User: The target is a type II toxin-antitoxin system RelE/ParE family toxin from Capnocytophaga: MRVNWVIEAKKKYYETLDYWDRHNGSFDYSFKIIQAVETLEDELVEAPYFLATYSEQMDLYRKYFLNKRFIIYYKVYEELGVIEIRDFRSCYQEPLF

The starting design is a 93-residue minibinder: GPEELSEEEVAKLRERLKPYSQYDIDDPDEWDEFYDKLTASVKANRDEIIEEYPDQREEFEGMSDAEFASAFMDFAIEVFVEKKKEEREAAAQ

Structure prediction before any mutation:
């Protein structure tokens, strides 16, 4: 299994890193997010359905990570050996100004 | 996996979450403390929680302790965050 990100999901992930860098004035939290994403990708490769919720409406799996602060939505293509991350969301984040 | 909670179940969860209302969830350290304390409470009170959510009983009882804690915390985070968003929207008006 391998993990691929659609462009829109990758953009949201990078925008979230930028938000926390600007919000905190340091890279400490964005670094934690990066490490959590790397761990999440490894976990998806090992067990793509573990602790995930399936959304029939979206036809996607949903999985929270980093103390459930962030969410990914993804599809599993078992025949291709691919996990495709289609969306990245923060559960709670104030608007940037 | 678990279905959406009913309005009654959401109301019960809001009551369980009241002691945590003081946390500033914009602050990552406060989020982590809130998460750790609520997760510990959920794990310690599994049997009580299952009795409070009888429509979810068969699914919850079929889970390991880790699966149960994660599934119930998914609901708890959604309810807690929605309440905080409502408060932010009200303050912006």
């Amino acid at each position: 299994m391998r993990v691929n990100w659609v462009i829109e999901a990758k953009k949201k992930y990078y925008e979230t890193l930028d938000y926390w860098d600007r919000h905190n004035g340091s890279f400490d939290y964005s670094f934690k997010i990066i490490q959590a994403v790397e761990t999440l990708e490894d976990e998806l490769v090992e067990a793509p359905y573990f602790l995930a919720t399936y959304s029939e409406q979206m036809d996607l799996y949903r999985k929270y990570f980093l103390n459930k602060r962030f969410i990914i939505y993804y599809k599993v293509y078992e025949e291709l050996g691919v996990i495709e991350i289609r969306d990245f969301r923060s559960c709670y984040q104030e608007p940037l100004f | 996996g678990p279905e959406e909670l009913s309005e009654e179940e959401v109301a019960k969860l809001r009551e369980r979450l009241k002691p945590y209302s003081q946390y500033d969830i914009d602050d990552p350290d406060e989020w982590d403390e809130f998460y750790d304390k609520l997760t510990a409470s959920v794990k310690a009170n599994r049997d009580e929680i299952i009795e409070e959510y009888p429509d979810q009983r068969e699914e919850f009882e079929g889970m390991s302790d880790a699966e149960f804690a994660s599934a119930f915390m998914d609901f708890a985070i959604e309810v807690f965050v929605e309440k905080k968003k409502e408060e932010r929207e009200a303050a912006a008006q």

Where do they meet?

Reply: The target's site spans W20, Y29 and K32 in helices, R62, Y64 and R69 in strands, and F50, L51, N67, K68, C91, Y92 and Q93 in loops. The binder faces it with helices 2 and 4 and the loop before helix 2. All structures and outcomes here are computed, not measured.

Each trial is compared with the reference, the best design so far. Substitutions are in the binder, and the contact partners named are the target's.

User: At the start, D27 grazes R69, P28 rests on W20 and Y29, I77 touches K68, and E78 bonds with R62 and Y64. Describe the change in predicted affinity from D27S+P28V+I77S+E78K.

Reply: Predicted affinity falls sharply, and no reliable pose emerges. Lysine at 78 may repel the target's R62 where glutamate forms a salt bridge, though the other substitutions could contribute.

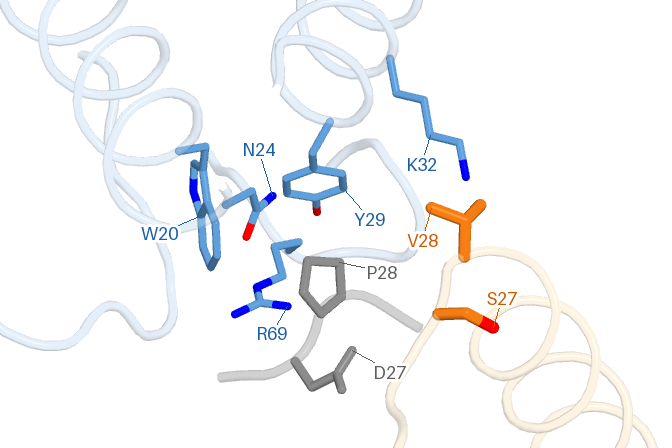
P28V and D27S overlaid on the reference pose, with old side chains gray, new ones orange, and target W20, Y29 and R69 blue. These views use one predicted model apiece and draw its polar contacts as dashes; only those that persist from model to model count as bonds in the text.

User: D74 lies against Y64 and forms a salt bridge with K68, while K85 leans on Y92. Tell me if D74L+K85Y compromises binding.

Reply: Yes, predicted binding is compromised. L74 touches Y64 and K68, and Y85 adds hydrogen bonds to the backbone of Y92 and Q93. Binder Y35 gains a hydrogen bond to K68, while binder M73 loses touch with it. Removing that lysine's polar partner at 74 may outweigh the gains.

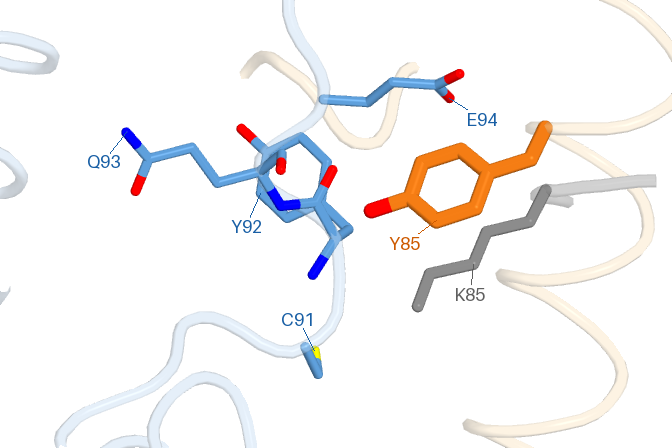
K85Y beside target C91, Y92 and Q93.

User: W31 hydrogen-bonds to the N67 backbone and lies against R69 and C91, and D74 pairs with K68. Is W31H+D74T bad news for binding?

Reply: No, good news: predicted binding rises, and this becomes the reference. H31 keeps the N67 and R69 contacts but leaves C91, while T74 touches Y64 and hydrogen-bonds to K68. Binder I77 slips off K68, but binder D26 gains a salt bridge with R69 and backbone hydrogen bonds to R69 and Y92. The smaller ring may let that loop settle closer, although neither substitution is tested alone.

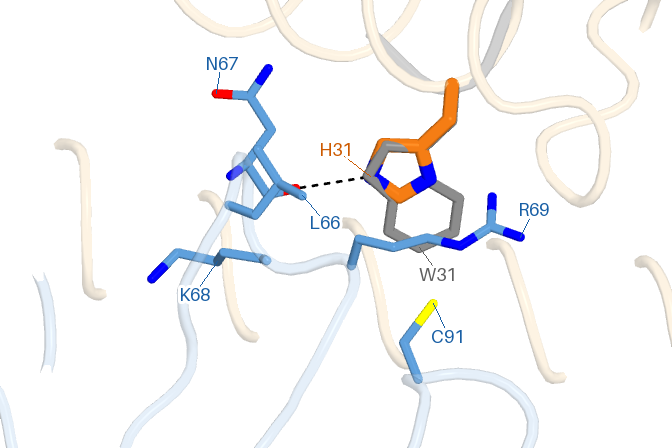
W31H among target N67, R69 and C91.

User: I77 now touches C91, while T39, K43 and A66 have no lasting target contact. Categorise T39L+K43V+A66E+I77V: affinity-enhancing, affinity-reducing or affinity-neutral.

Reply: Affinity-enhancing in the prediction, so all four carry forward into the reference. E66 reaches F50, and V77 touches K68 and C91. Binder S70 now meets L51, E78 settles against Y64, and D26 trades its R69 salt bridge for another hydrogen bond to Y92. Binder T74 stops packing against K68 but keeps its hydrogen bond. Helix 4 may sit better overall. L39 and V43 stay off the target, so any effect of theirs is probably indirect.

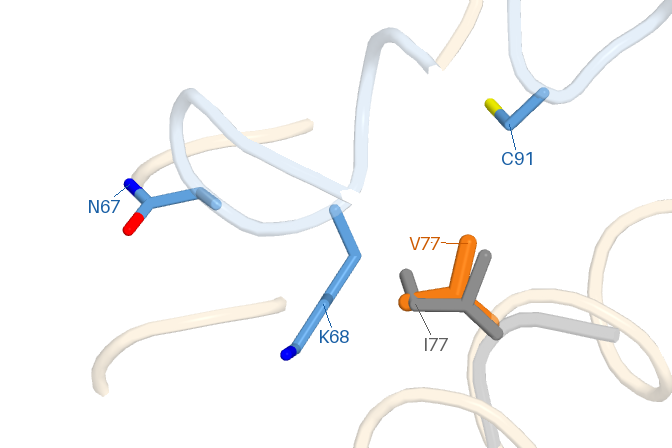
I77V near target N67, K68 and C91.

User: I25 touches Y92 and makes a backbone hydrogen bond to R69, and V77 sits against K68 and C91. How does predicted affinity change with I25E+V77Y?

Reply: It falls steeply, with no dependable placement of the binder. Tyrosine may be too bulky at 77, and glutamate may be a poor partner for the Y92 ring.

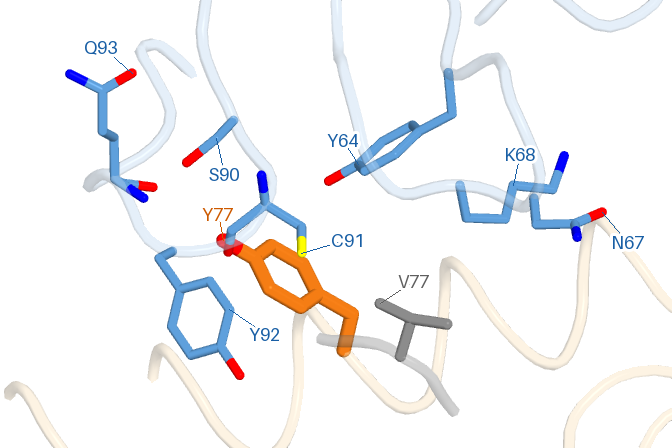
V77Y overlaid on the reference pose, near target K68, C91 and Y92.

User: H31 now hydrogen-bonds to R69 and the N67 backbone, L39 is off the interface, E66 touches F50, and T74 meets Y64 and K68. Does H31W+L39T+E66A+T74D compromise binding?

Reply: Yes, restoring these starting residues badly compromises modelled binding. W31 regains C91 and D74 its K68 salt bridge, but A66 loses F50. Binder D26 loosens its hold on R69 and Y92, and binder S70 leaves L51. These contacts may matter more than the recovered charge pair.

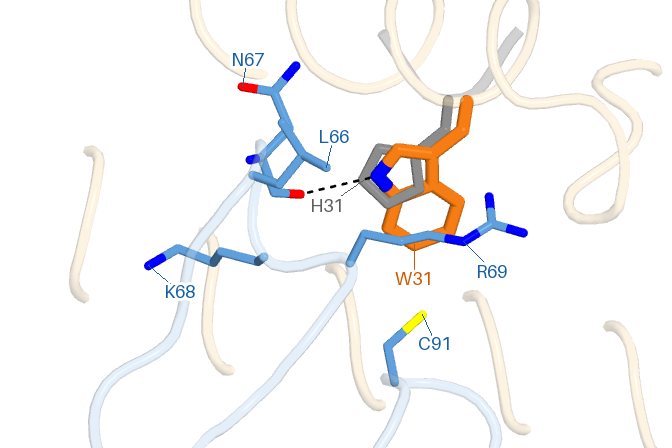
H31W among target N67, R69 and C91.

User: P28 rests on W20 and Y29, D36 grazes N67, V81 touches C91 and Y92, and K85 lies on Y92 and bonds to its backbone. Is P28H+D36N+V81I+K85I bad news?

Reply: Yes, predicted binding suffers greatly, and the pose is uncertain. Histidine may fit the target's aromatic pair less well than compact proline, and isoleucine at 85 cannot offer lysine's side-chain hydrogen bond.

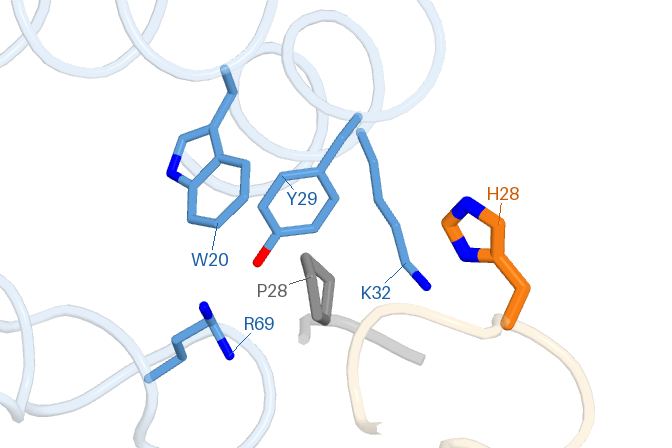
P28H overlaid on the reference pose, by target W20 and Y29.

User: Binder D32 forms a salt bridge with target K32 and a hydrogen bond to N67. E78 does likewise with R62 and Y64. Which affinity category fits D32Q+E78M?

Reply: Strongly affinity-reducing, as computed. No trustworthy complex appears. Both substitutions remove a negative charge facing a positive target residue, which plausibly explains the loss.

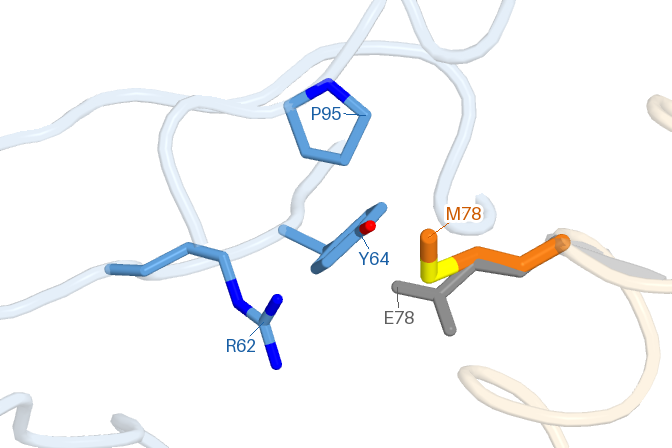
E78M overlaid on the reference pose, near target R62 and Y64.

User: Take the same acids, D32 facing target K32 and N67, and E78 facing R62 and Y64. Describe the predicted effect of D32E+E78N.

Reply: Predicted affinity drops a long way, without a convincing pose. Asparagine is neutral and probably too short to replace E78, while glutamate at 32 keeps the charge but may overreach. Either could be responsible.

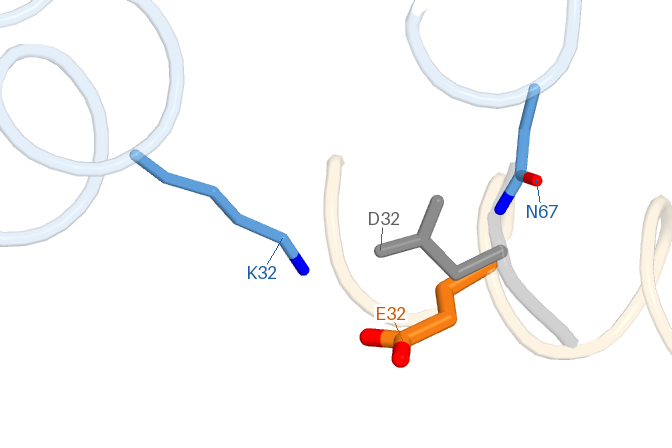
D32E overlaid on the reference pose, beside target K32 and N67.

User: P28 contacts W20 and Y29, and Y35 lies along N67 and K68. Tell me if P28S+Y35I compromises binding.

Reply: Yes, expected binding is severely compromised, and the binder cannot be placed reliably. Serine offers the target's rings less nonpolar surface, and isoleucine lacks tyrosine's broad face, so helix 2 may lose support at both positions.

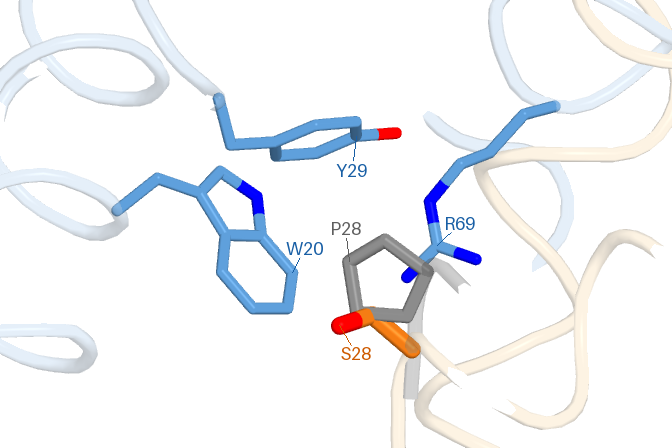
P28S overlaid on the reference pose, with target W20, Y29 and R69.

User: Y35 covers N67 and K68, and M73 also touches K68. Frankly, is Y35S+M73I bad news for binding?

Reply: Yes, modelled binding suffers heavily, leaving no clear pose. The shorter side chains may no longer enclose the hydrocarbon stem of target K68.

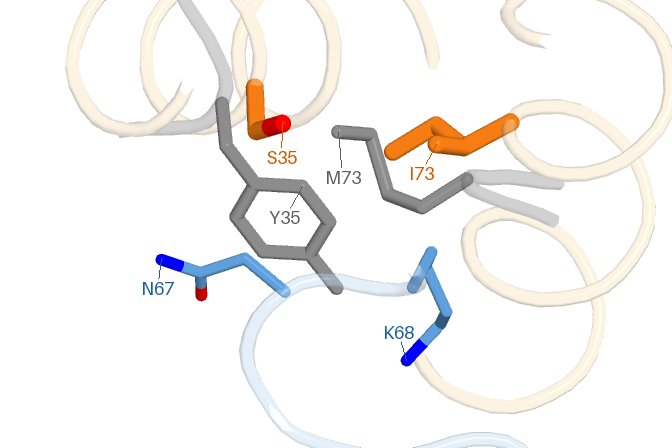
Y35S and M73I with target N67 and K68.

User: H31 bonds to N67 and R69, E66 touches F50, S70 meets L51 and hydrogen-bonds to K68, and M73 flanks K68. Categorise H31W+E66S+S70D+M73L.

Reply: Affinity-reducing by a wide predicted margin. D70 forms a salt bridge with K68, and L73 still touches that lysine, but S66 loses F50. W31 gives up the R69 hydrogen bond and reaches Y92, while binder D26 loses its Y92 contacts. The large ring may be displacing the binder's loop.

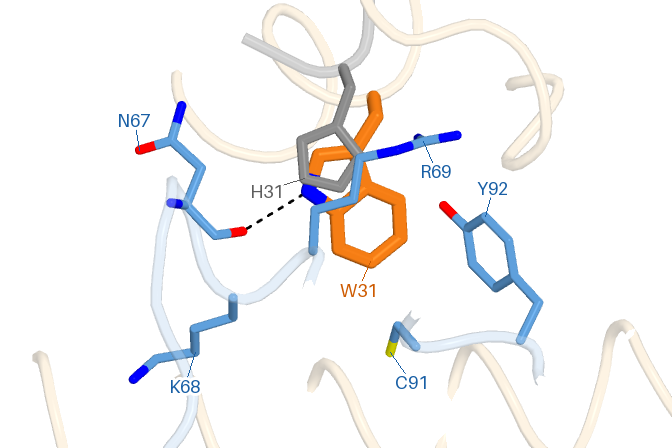
H31W near target N67, R69 and Y92.

User: E3 has no persistent target contact, and D36 only brushes N67. What happens to predicted affinity with E3K+D36N?

Reply: It holds about steady, and the reference stays. K3 remains off the target and N36 still brushes N67, so neither charge seems important. This suggests that the earlier loss involving D36N comes from the accompanying substitutions.

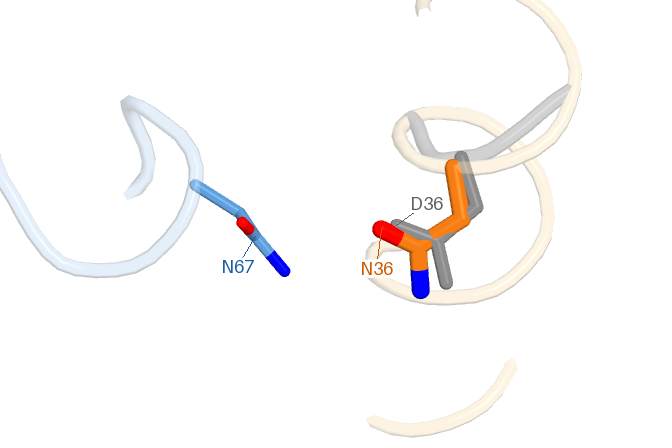
D36N beside target N67.

User: D26 bonds to R69 and Y92, and H31 to N67 and R69. Y35 covers N67 and K68, and V77 touches K68 and C91. Does D26I+H31W+Y35Q+V77I compromise binding?

Reply: Yes, predicted binding is far weaker, with no credible pose. Losing aspartate while enlarging residue 31 may disrupt the hydrogen bonds around target R69 and Y92, though altered packing around K68 could also count.

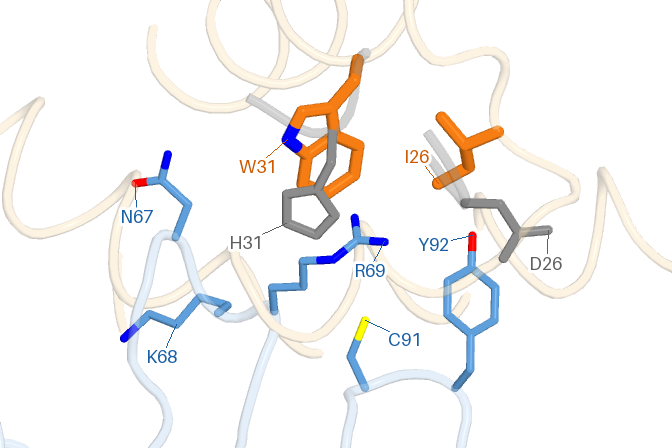
D26I and H31W overlaid on the reference pose, near target N67, R69 and Y92.

User: I25 contacts R69 and Y92, and P28 sits on W20 and Y29. Is I25E+P28I bad news?

Reply: Yes, computed binding suffers badly, and the arrangement is unresolved. Isoleucine keeps 28 nonpolar, so proline's shape or rigidity may matter. However, I25E appears in another large loss and could suffice alone.

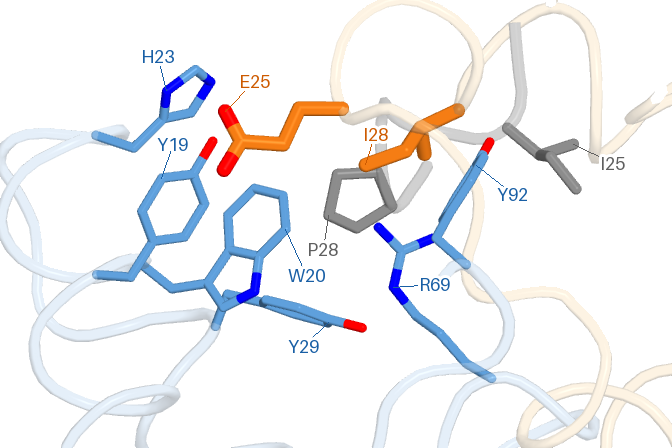
P28I and I25E overlaid on the reference pose, with target W20, Y29, R69 and Y92.

User: G1 and P2 make no stable target contact, D26 bonds to R69 and Y92, and S70 meets L51 and K68. How would you categorise G1A+P2F+D26N+S70P?

Reply: Markedly affinity-reducing in the prediction, with no well-defined complex. Proline removes the hydroxyl that bonds to K68 and may distort helix 4. Neutralising binder D26 could add to the damage.

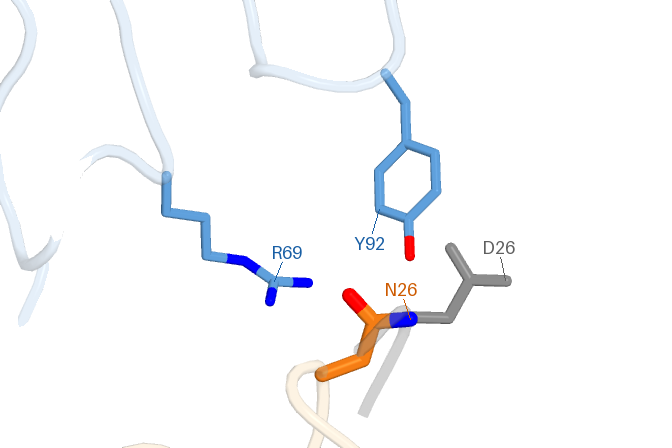
D26N overlaid on the reference pose, beside target R69 and Y92.

User: P2 and Q56 are off the interface, E66 touches F50, and T74 rests on Y64 and hydrogen-bonds to K68. Describe the predicted change from P2V+Q56N+E66L+T74A.

Reply: Predicted affinity falls greatly. V2 and N56 stay off the target, L66 fails to hold F50, and A74 keeps Y64 but loses K68. Binder I25 and D26 also lose hydrogen bonds. The missing threonine hydroxyl is a plausible cause, though the local contacts don't explain the loop's changes.

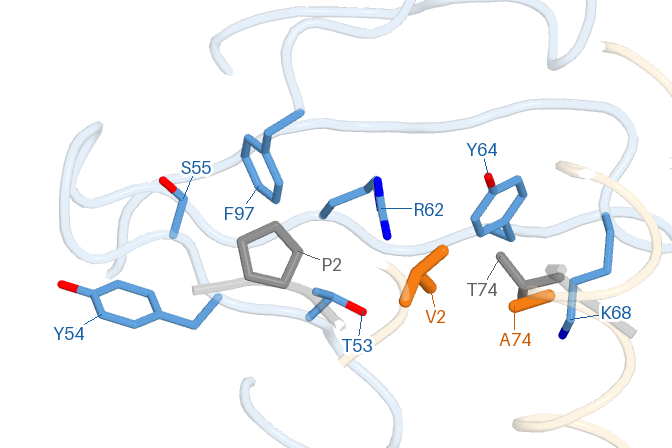
T74A and P2V, with target residues including R62, Y64 and K68.

User: Binder D32 pairs with target K32 and N67, and K85 holds Y92. Tell me if D32Y+K85R compromises binding.

Reply: Yes, expected binding is heavily compromised, and no pose is dependable. Arginine preserves the charge at 85, so replacing a small acid with bulky tyrosine seems the likelier cause, though it isn't isolated.

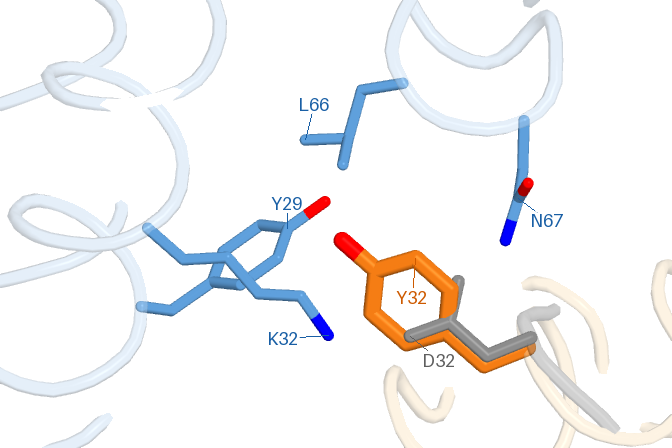
D32Y overlaid on the reference pose, near target Y29, K32 and N67.

User: Which design is best overall?

Reply: The one carrying W31H+T39L+K43V+A66E+D74T+I77V, which has a confidently modelled interface and is predicted to bind far better than the start: GPEELSEEEVAKLRERLKPYSQYDIDDPDEHDEFYDKLLASVVANRDEIIEEYPDQREEFEGMSDEEFASAFMTFAVEVFVEKKKEEREAAAQ

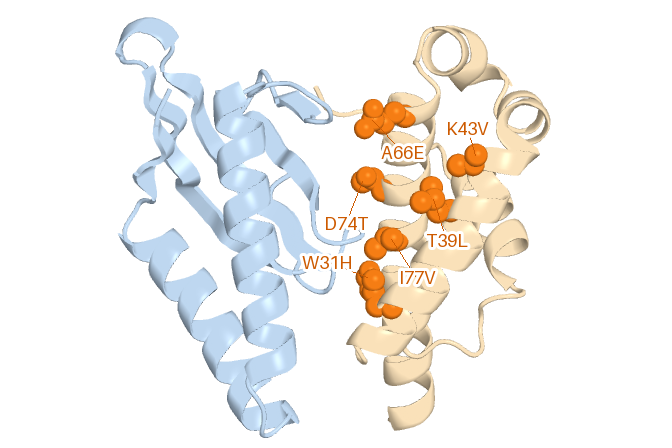
The final complex, with the target pale blue, the binder pale orange, and side chains that differ from the start as orange spheres.

User: What does this target want from a binder?

Reply: The substitutions come in groups, so preferences at single positions are inferences. The predictions favor binder acids D32 and E78 opposite target K32 and R62. Around target K68, they favor small hydroxyl side chains at 70 and 74, with packing from aromatic Y35, flexible M73 and compact V77. Binder E66 and E67 extend the interface over F50 and L51.

They also favor proline at 28 against target W20 and Y29, and a modest polar ring, histidine, at 31. That may leave room for binder I25 and D26 to hold R69 and Y92, with nonpolar V81 and long K85 also supporting Y92.

The predictions disfavor designs that lose the acids at 32 or 78, replace P28 or Y35, put glutamate at 25 or proline at 70, or add bulk at 31 or 77. A salt bridge to target K68 does not appear to compensate for weaker contacts between the binder's loop and target R69 and Y92.